User: The target is the ferredoxin subunit of bacterial bifunctional 3-phenylpropionate/cinnamic acid dioxygenase.

Target sequence: MGKIKVLNIDDLDNNQSKVINVEDKEIAVFNVDGEFFAIDDKCSHADESLSEGEVYDCKVECPAHGAEFDLKTGEALTPPASKGVTCYKTTTDENSIYIEVEKDA

Starting antibody Fv, with heavy (HC) and light (LC) chains each numbered sequentially: VH: QVQLQQSGPRLVRPSQTLSLTCAISGDSLSSTWTAWSWIRQSPSRGLEWLGRTFYFGSWKNDYAVSVKSRITVNPDTSRNQFTLQLNSVTPEDTALYYCARSTVSEDGGYRGFDYWGQGTLVTVSS VL: QSALTQPASVSGSPGQSITISCTGTSSDIGRFNLVSWYQQHPDKAPKVLLYEVSKAPSGVSSRFSGSKSGNTASLTISGLQAEDQADYHCSSFRHRSQWVFGGGTKLTVL

Structure prediction before any mutation:
Amino acid sequence: MGKIKVLNIDDLDNNQSKVINVEDKEIAVFNVDGEFFAIDDKCSHADESLSEGEVYDCKVECPAHGAEFDLKTGEALTPPASKGVTCYKTTTDENSIYIEVEKDA
Amino acid sequence: QVQLQQSGPRLVRPSQTLSLTCAISGDSLSSTWTAWSWIRQSPSRGLEWLGRTFYFGSWKNDYAVSVKSRITVNPDTSRNQFTLQLNSVTPEDTALYYCARSTVSEDGGYRGFDYWGQGTLVTVSS
Amino acid sequence: QSALTQPASVSGSPGQSITISCTGTSSDIGRFNLVSWYQQHPDKAPKVLLYEVSKAPSGVSSRFSGSKSGNTASLTISGLQAEDQADYHCSSFRHRSQWVFGGGTKLTVL
Repeated sequence: MGKIKVLNIDDLDNNQSKVINVEDKEIAVFNVDGEFFAIDDKCSHADESLSEGEVYDCKVECPAHGAEFDLKTGEALTPPASKGVTCYKTTTDENSIYIEVEKDA
Repeated sequence: QVQLQQSGPRLVRPSQTLSLTCAISGDSLSSTWTAWSWIRQSPSRGLEWLGRTFYFGSWKNDYAVSVKSRITVNPDTSRNQFTLQLNSVTPEDTALYYCARSTVSEDGGYRGFDYWGQGTLVTVSS
Repeated sequence: QSALTQPASVSGSPGQSITISCTGTSSDIGRFNLVSWYQQHPDKAPKVLLYEVSKAPSGVSSRFSGSKSGNTASLTISGLQAEDQADYHCSSFRHRSQWVFGGGTKLTVL
């Protein structure tokens, strides 16, 4: 899969997040001080939405038990998560936020 | 059986660094799903968590906000022990210091501090 | 100044039930259900009684039970016994990977 427009930049204010749907995937998009990050919205440890979690130091805290994930890589940084979540490369142009979603060969 | 054995000086002068060591037997410092903490107890503040070290893909630290600028907790896997360094101490750092283990289940439960060291009373005084 | 507030003391007679409260802010205790309780006898390290509000480790008596509603957790000790005379501490694993403790409660068994 190539580059997909997911939001207008004006749709996502600083320190906010939104869930988008791309090809049946729920993806959380975060604005962190003007940088945009995209990861799977579903916490790998619990059936909870990461877009609803607190963001600090470029990581997000799952609302269930406080498992932390790196927004830049999707890596699980603390228990109880045992594995990370998918991280999607983001790009912007003047007006829009795009993500890259993997395609089957 | 897991045992935590503490060592270190009992008297520290103001402005110096408080250093304590916790040696672990019956478990590995790098055990998955474990964390190794320092906790202190004083009559005026009760129990106070100071910080932890744990292995999760790499060695990680979390520190209490109140001491974050002065504290370091270091693992030593070769000796199966971990240390507390608390810089620039004052008499308010006088307390009974404990090391303690905690575990986390994959179900997301933090199981509290299940094993504690014997405690070390550290006095900060001229 | 503990992040969690406990009564300084409680008392009860053998065979009675007592409850110890633990109250904090939404950030310190309300957000997660990660409350634990510790019993501490004089000159001893604390011993975990309960975790995740109400779960007990192996070997802890079922006379100890726990609950939480909003920002207040409670430890209940039923069938009070002389050996229950001790200090009791609550703790919460709060957001941003911080542990906080209550100020402690001295239980006297009369």

All structures and binding changes here are computed predictions, not laboratory measurements.

How does the first round, HC F56P + LC R96G, fare?

Reply: The prediction is essentially unchanged, so the starting design remains the incumbent. HC F56 lies against target A76 through P79, while LC R96 salt-bridges target E54, rests on Y56 and makes a backbone hydrogen bond with E61. The variant cannot be placed reliably, so contacts cannot explain the tie.

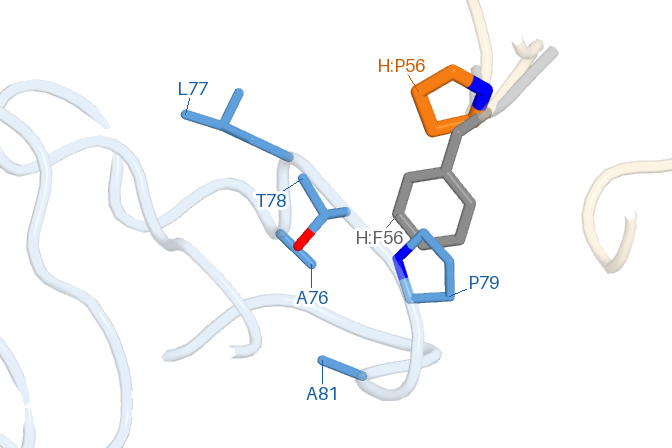
HC F56P overlaid on the earlier pose near target A76 through P79, with the old side chain gray, the new one orange and target residues blue. These views use one predicted model apiece and draw its polar contacts as dashes; the text goes by what most predictions agree on, which may be fewer bonds.

User: What about HC A35V + LC R31K + LC H95S?

Reply: A predicted gain makes this the incumbent. LC K31 keeps the salt bridge to target E54, and LC S95 keeps the hydrogen bond to it. HC position 35 has no stable contact either way, and HC Y110 loses its hydrogen bond to the target P79 backbone. These contacts leave the gain unexplained.

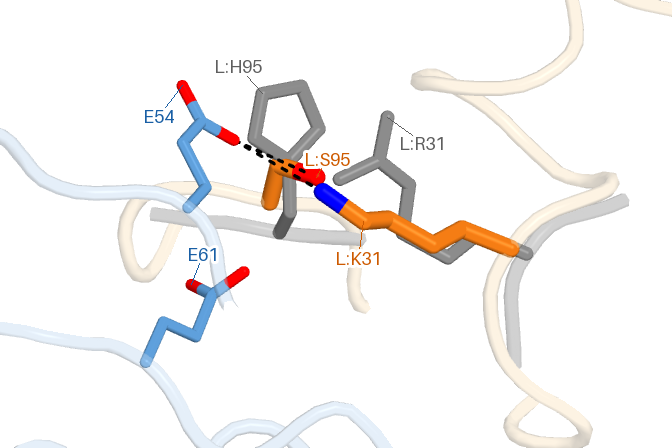
LC R31K + LC H95S beside target E54 and E61.

User: And HC S105Y + LC R96Y?

Reply: The calculation strongly disfavors the pair, which is dropped. HC S105 only grazes target P80, whereas LC R96 engages target E54, Y56 and E61. The bulky new rings may fit poorly, but there is no dependable pose to inspect.

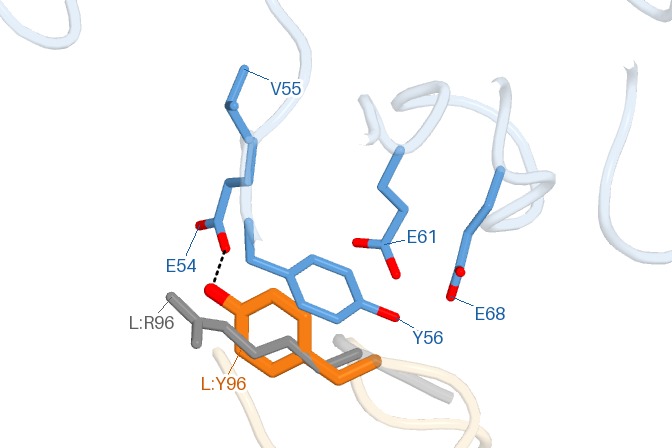
LC R96Y with target E54, Y56 and E61.

User: What does LC L34W + LC S95Q do?

Reply: It comes out about level, and the incumbent stays. LC W34 sits more fully against target H65, and the longer LC Q95 hydrogen-bonds to target E61 as well as E54. HC Y110 regains its bond to the target P79 backbone, but LC K31 loses its salt bridge, possibly offsetting the additions.

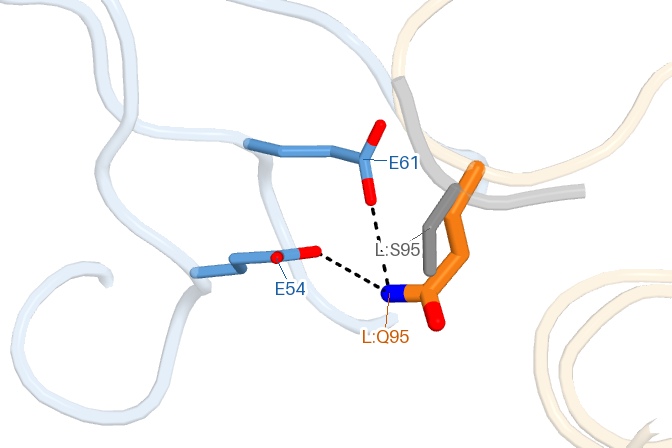
LC S95Q near target E54 and E61.

User: How about HC F54N + LC L34V + LC R96L?

Reply: This is a large predicted loss, so none is kept. The substitutions remove the HC F54 ring from target T78 and P79, shorten the side chain near target H65, and eliminate a positive partner for target E54. With the variant's placement uncertain, their effects cannot be separated.

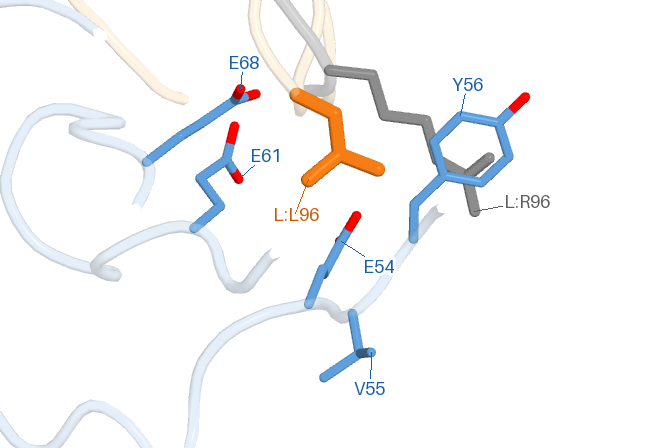
LC R96L alongside target E54, Y56 and E61.

User: What comes of HC W33Y + LC L34S?

Reply: The calculation disfavors it, and the incumbent stands. HC W33 rests on target P79, P80 and S82, which the smaller tyrosine only skims. LC S34 gives up leucine's faint contact with target H65. Thinner packing at either site could account for the loss.

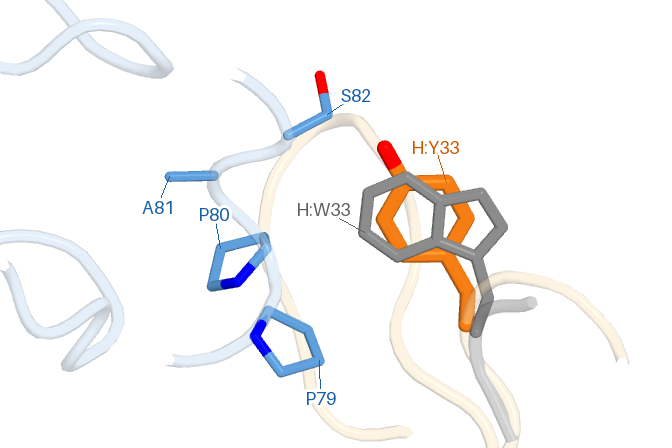
HC W33Y beside target P79 through S82.

User: What happens with HC K60R + LC F32L?

Reply: It is heavily disfavored by the calculation and discarded. HC K60 only brushes target E75 and L77, while LC F32 covers target E61, A64, H65 and G66. Leucine may be a poor replacement for that broad, flat ring, though no reliable pose confirms this and HC K60R could contribute.

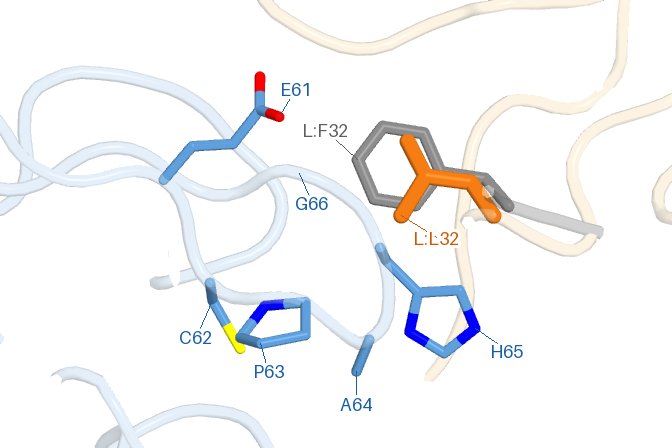
LC F32L with target E61 through G66.

User: And HC V104L + HC Y110F + LC F32R?

Reply: The result is a predicted loss, leaving the incumbent in place. LC R32 trades the ring's broad packing for a salt bridge to target E61, and LC K31 loses its own bridge. HC L104 retains target P80, but neither it nor HC F110 holds P79. A new charge pair apparently does not make up for all this.

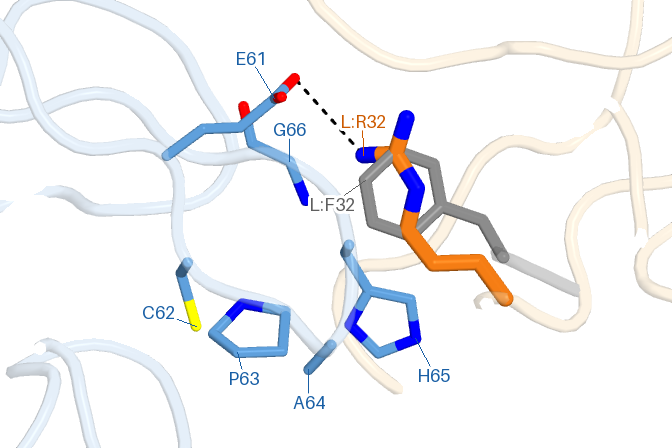
LC F32R near target E61 through G66.

User: Where does HC W33F + HC F54I + LC R96H land?

Reply: About even with the incumbent, which stays. HC F33 keeps only target S82 and HC I54 only target P79, while HC Y110 settles against that proline. LC H96 swaps the salt bridge to target E54 for a hydrogen bond and preserves the contacts with Y56 and E61, perhaps covering much of arginine's role in this combination.

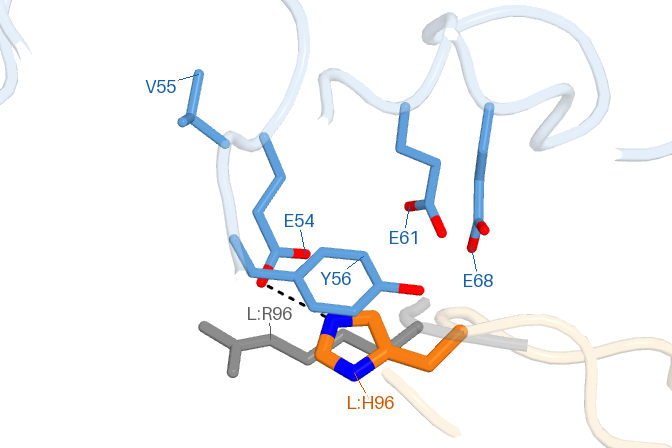
LC R96H with target E54, Y56 and E61.

User: What is the effect of HC T34S + LC K31R?

Reply: It brings a predicted loss, and neither substitution is retained. HC position 34 has no lasting contact before or after. Restoring arginine at LC 31 replaces the salt bridge to target E54 with glancing contacts at E54 and P63. That may explain the loss, although arginine does form the bridge in the starting design, so its neighbors probably matter.

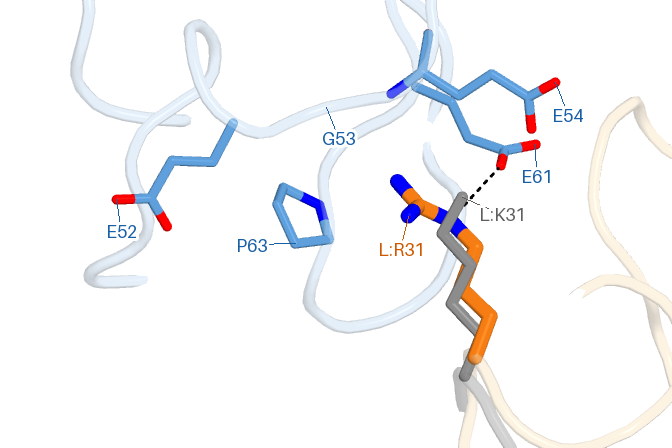
LC K31R beside target E54, E61 and P63.

User: How does HC S105T + LC S95I compare?

Reply: The prediction hardly moves, so the incumbent holds. HC T105 loses a marginal contact with target P80. LC I95 leans on target E54, but its nonpolar side chain cannot hydrogen-bond, and LC K31 loses its salt bridge too. The tie suggests that neither polar contact is indispensable.

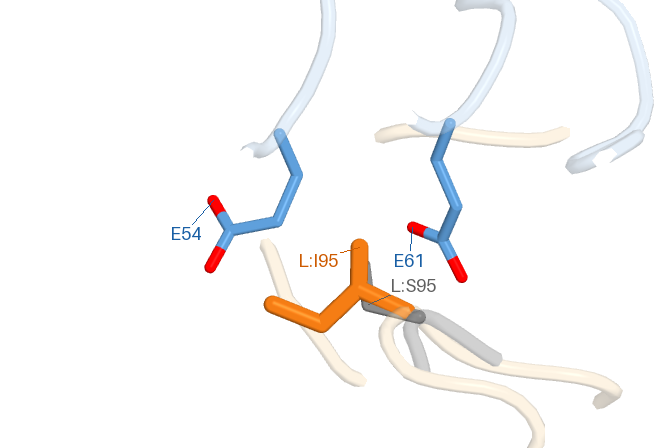
LC S95I near target E54 and E61.

User: What about HC F56L + LC L34I?

Reply: The pair is favored by the calculation and becomes the incumbent. HC L56 keeps target A76, L77 and T78, exchanging P79 and A81 for S82. LC I34 nestles against target H65, which leucine scarcely reaches, and LC F93 now meets target G66. A better fit of hydrophobic shapes is plausible, though neither substitution is tested alone.

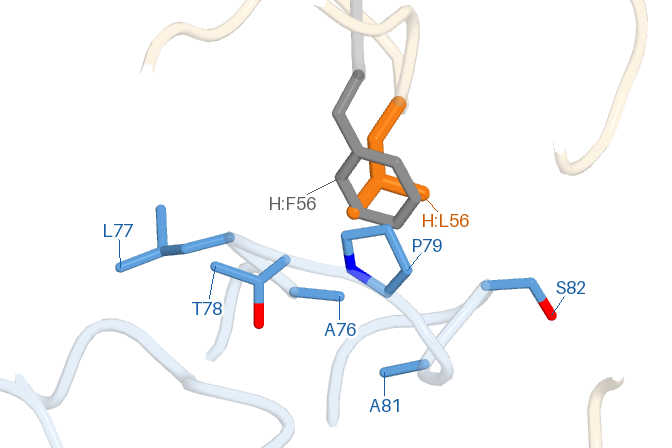
HC F56L with target A76 through P79, A81 and S82.

User: And HC R52A + HC E106R + LC F93L?

Reply: A predicted loss rules this set out. HC A52 gives up light contacts with target T78 and P79, and the charge-reversed HC R106 does likewise with target H45 and S82. LC L93 only grazes target H65, where phenylalanine sits against G66. Losing that ring's packing is one possible cause.

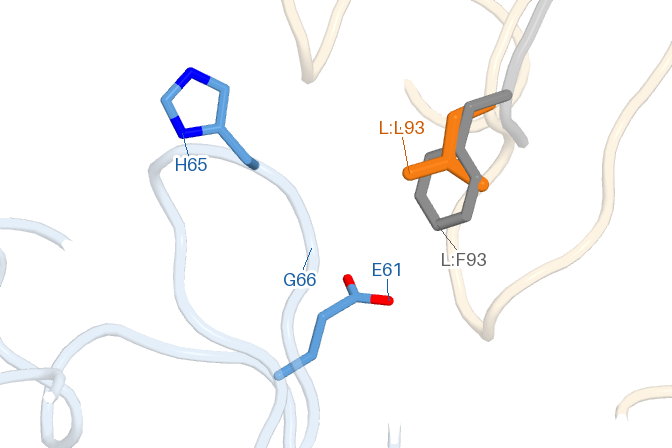
LC F93L beside target E61, H65 and G66.

User: What does LC R96M do by itself?

Reply: It is disfavored by the calculation, so arginine stays. Methionine still rests on target Y56 and makes backbone hydrogen bonds with Y56 and E61, but it is uncharged and cannot salt-bridge E54. This single substitution suggests that the charge pair helps in this design, although the earlier ties involving glycine and histidine caution against calling it essential.

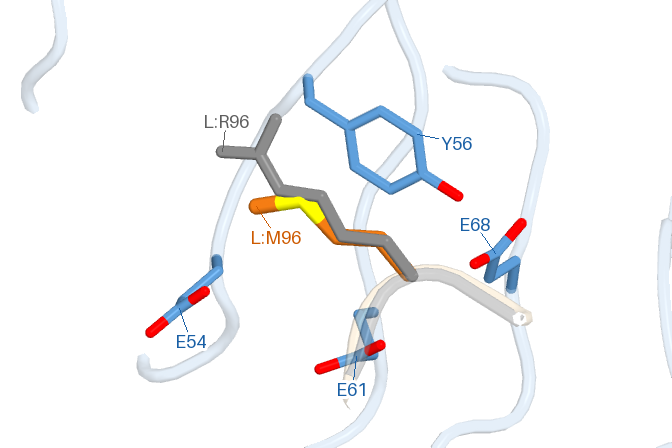
LC R96M alongside target E54, Y56 and E61.

User: How does HC R52K + HC E106P + HC G108A turn out?

Reply: There is no clear predicted change, and the incumbent remains. HC P106 adds a backbone hydrogen bond with target H45, HC K52 loses its faint contacts, and HC A108 still just skims target H65. HC W33 gains packing against target P79, as does LC R96 against target E54. However, LC I34 and LC F93 lose their packing, LC S97 loses its hydrogen bond to target E68, and HC D62 comes near that like-charged glutamate. These shifts may cancel.

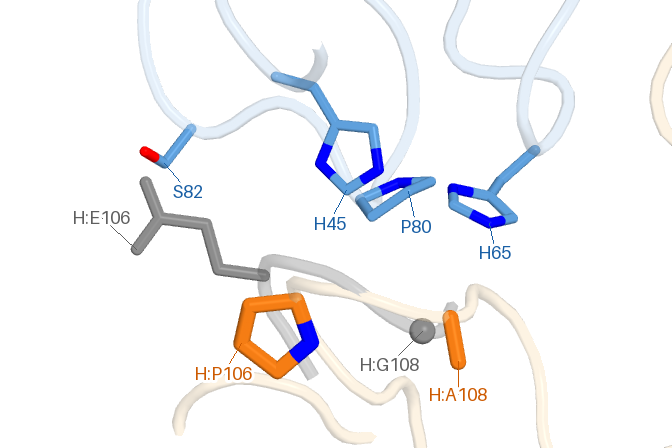
HC E106P + HC G108A near target H45, H65, P80 and S82.

User: And HC W33K?

Reply: This gives a predicted gain and becomes the incumbent. By this round HC W33 rests only on target S82, and lysine makes no stable contact at all. Meanwhile HC V35 comes to lie against target P79. The benefit may be indirect, with removal of the bulky ring letting its neighbors settle closer.

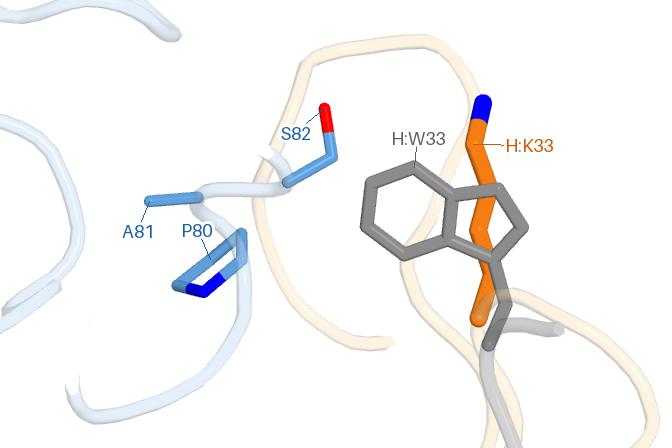
HC W33K beside target P80, A81 and S82.

User: Which design is best overall?

Reply: The latest incumbent, which shows a large predicted gain over the start and has a confidently modelled interface. It carries HC W33K + HC A35V + HC F56L + LC R31K + LC L34I + LC H95S.

Final sequence: VH: QVQLQQSGPRLVRPSQTLSLTCAISGDSLSSTKTVWSWIRQSPSRGLEWLGRTFYLGSWKNDYAVSVKSRITVNPDTSRNQFTLQLNSVTPEDTALYYCARSTVSEDGGYRGFDYWGQGTLVTVSS VL: QSALTQPASVSGSPGQSITISCTGTSSDIGKFNIVSWYQQHPDKAPKVLLYEVSKAPSGVSSRFSGSKSGNTASLTISGLQAEDQADYHCSSFRSRSQWVFGGGTKLTVL

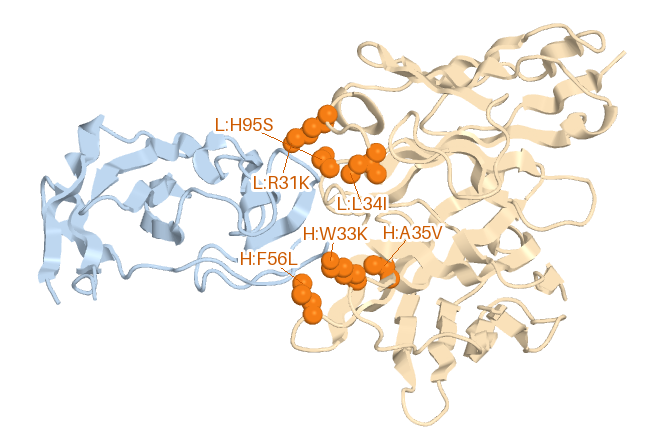
The whole final complex, with the target pale blue, the binder pale orange and side chains that differ from the start as orange spheres.

User: What does this target want from a binder?

Reply: The predictions favor hydrophobic cover for the target loop from A76 to S82, whose prolines offer nonpolar surface. HC V35, F54, L56, V104 and Y110 provide it, with HC Y110 also hydrogen-bonding to the target P79 backbone. Nearby, HC K60 salt-bridges target E75, and HC G108 makes backbone hydrogen bonds with target H45 and H65. At HC 33, lysine is favored over tryptophan in the final setting.

For the target's acidic patch, the favored design offers positive charges and hydrogen-bond donors: LC K31 pairs with target E54 and E61, LC R96 with target E54, and LC S97 bonds to target E68. It also lays the flat LC F32 ring across target E61 and P63 through G66, with branched LC I34 against target H65. LC 95 appears tolerant.

The clearest substitution to avoid is LC R96M, which is disfavored on its own. The predictions also lean against replacing the LC F32 or LC F93 rings and against shrinking LC 34, though that evidence comes only from combined substitutions.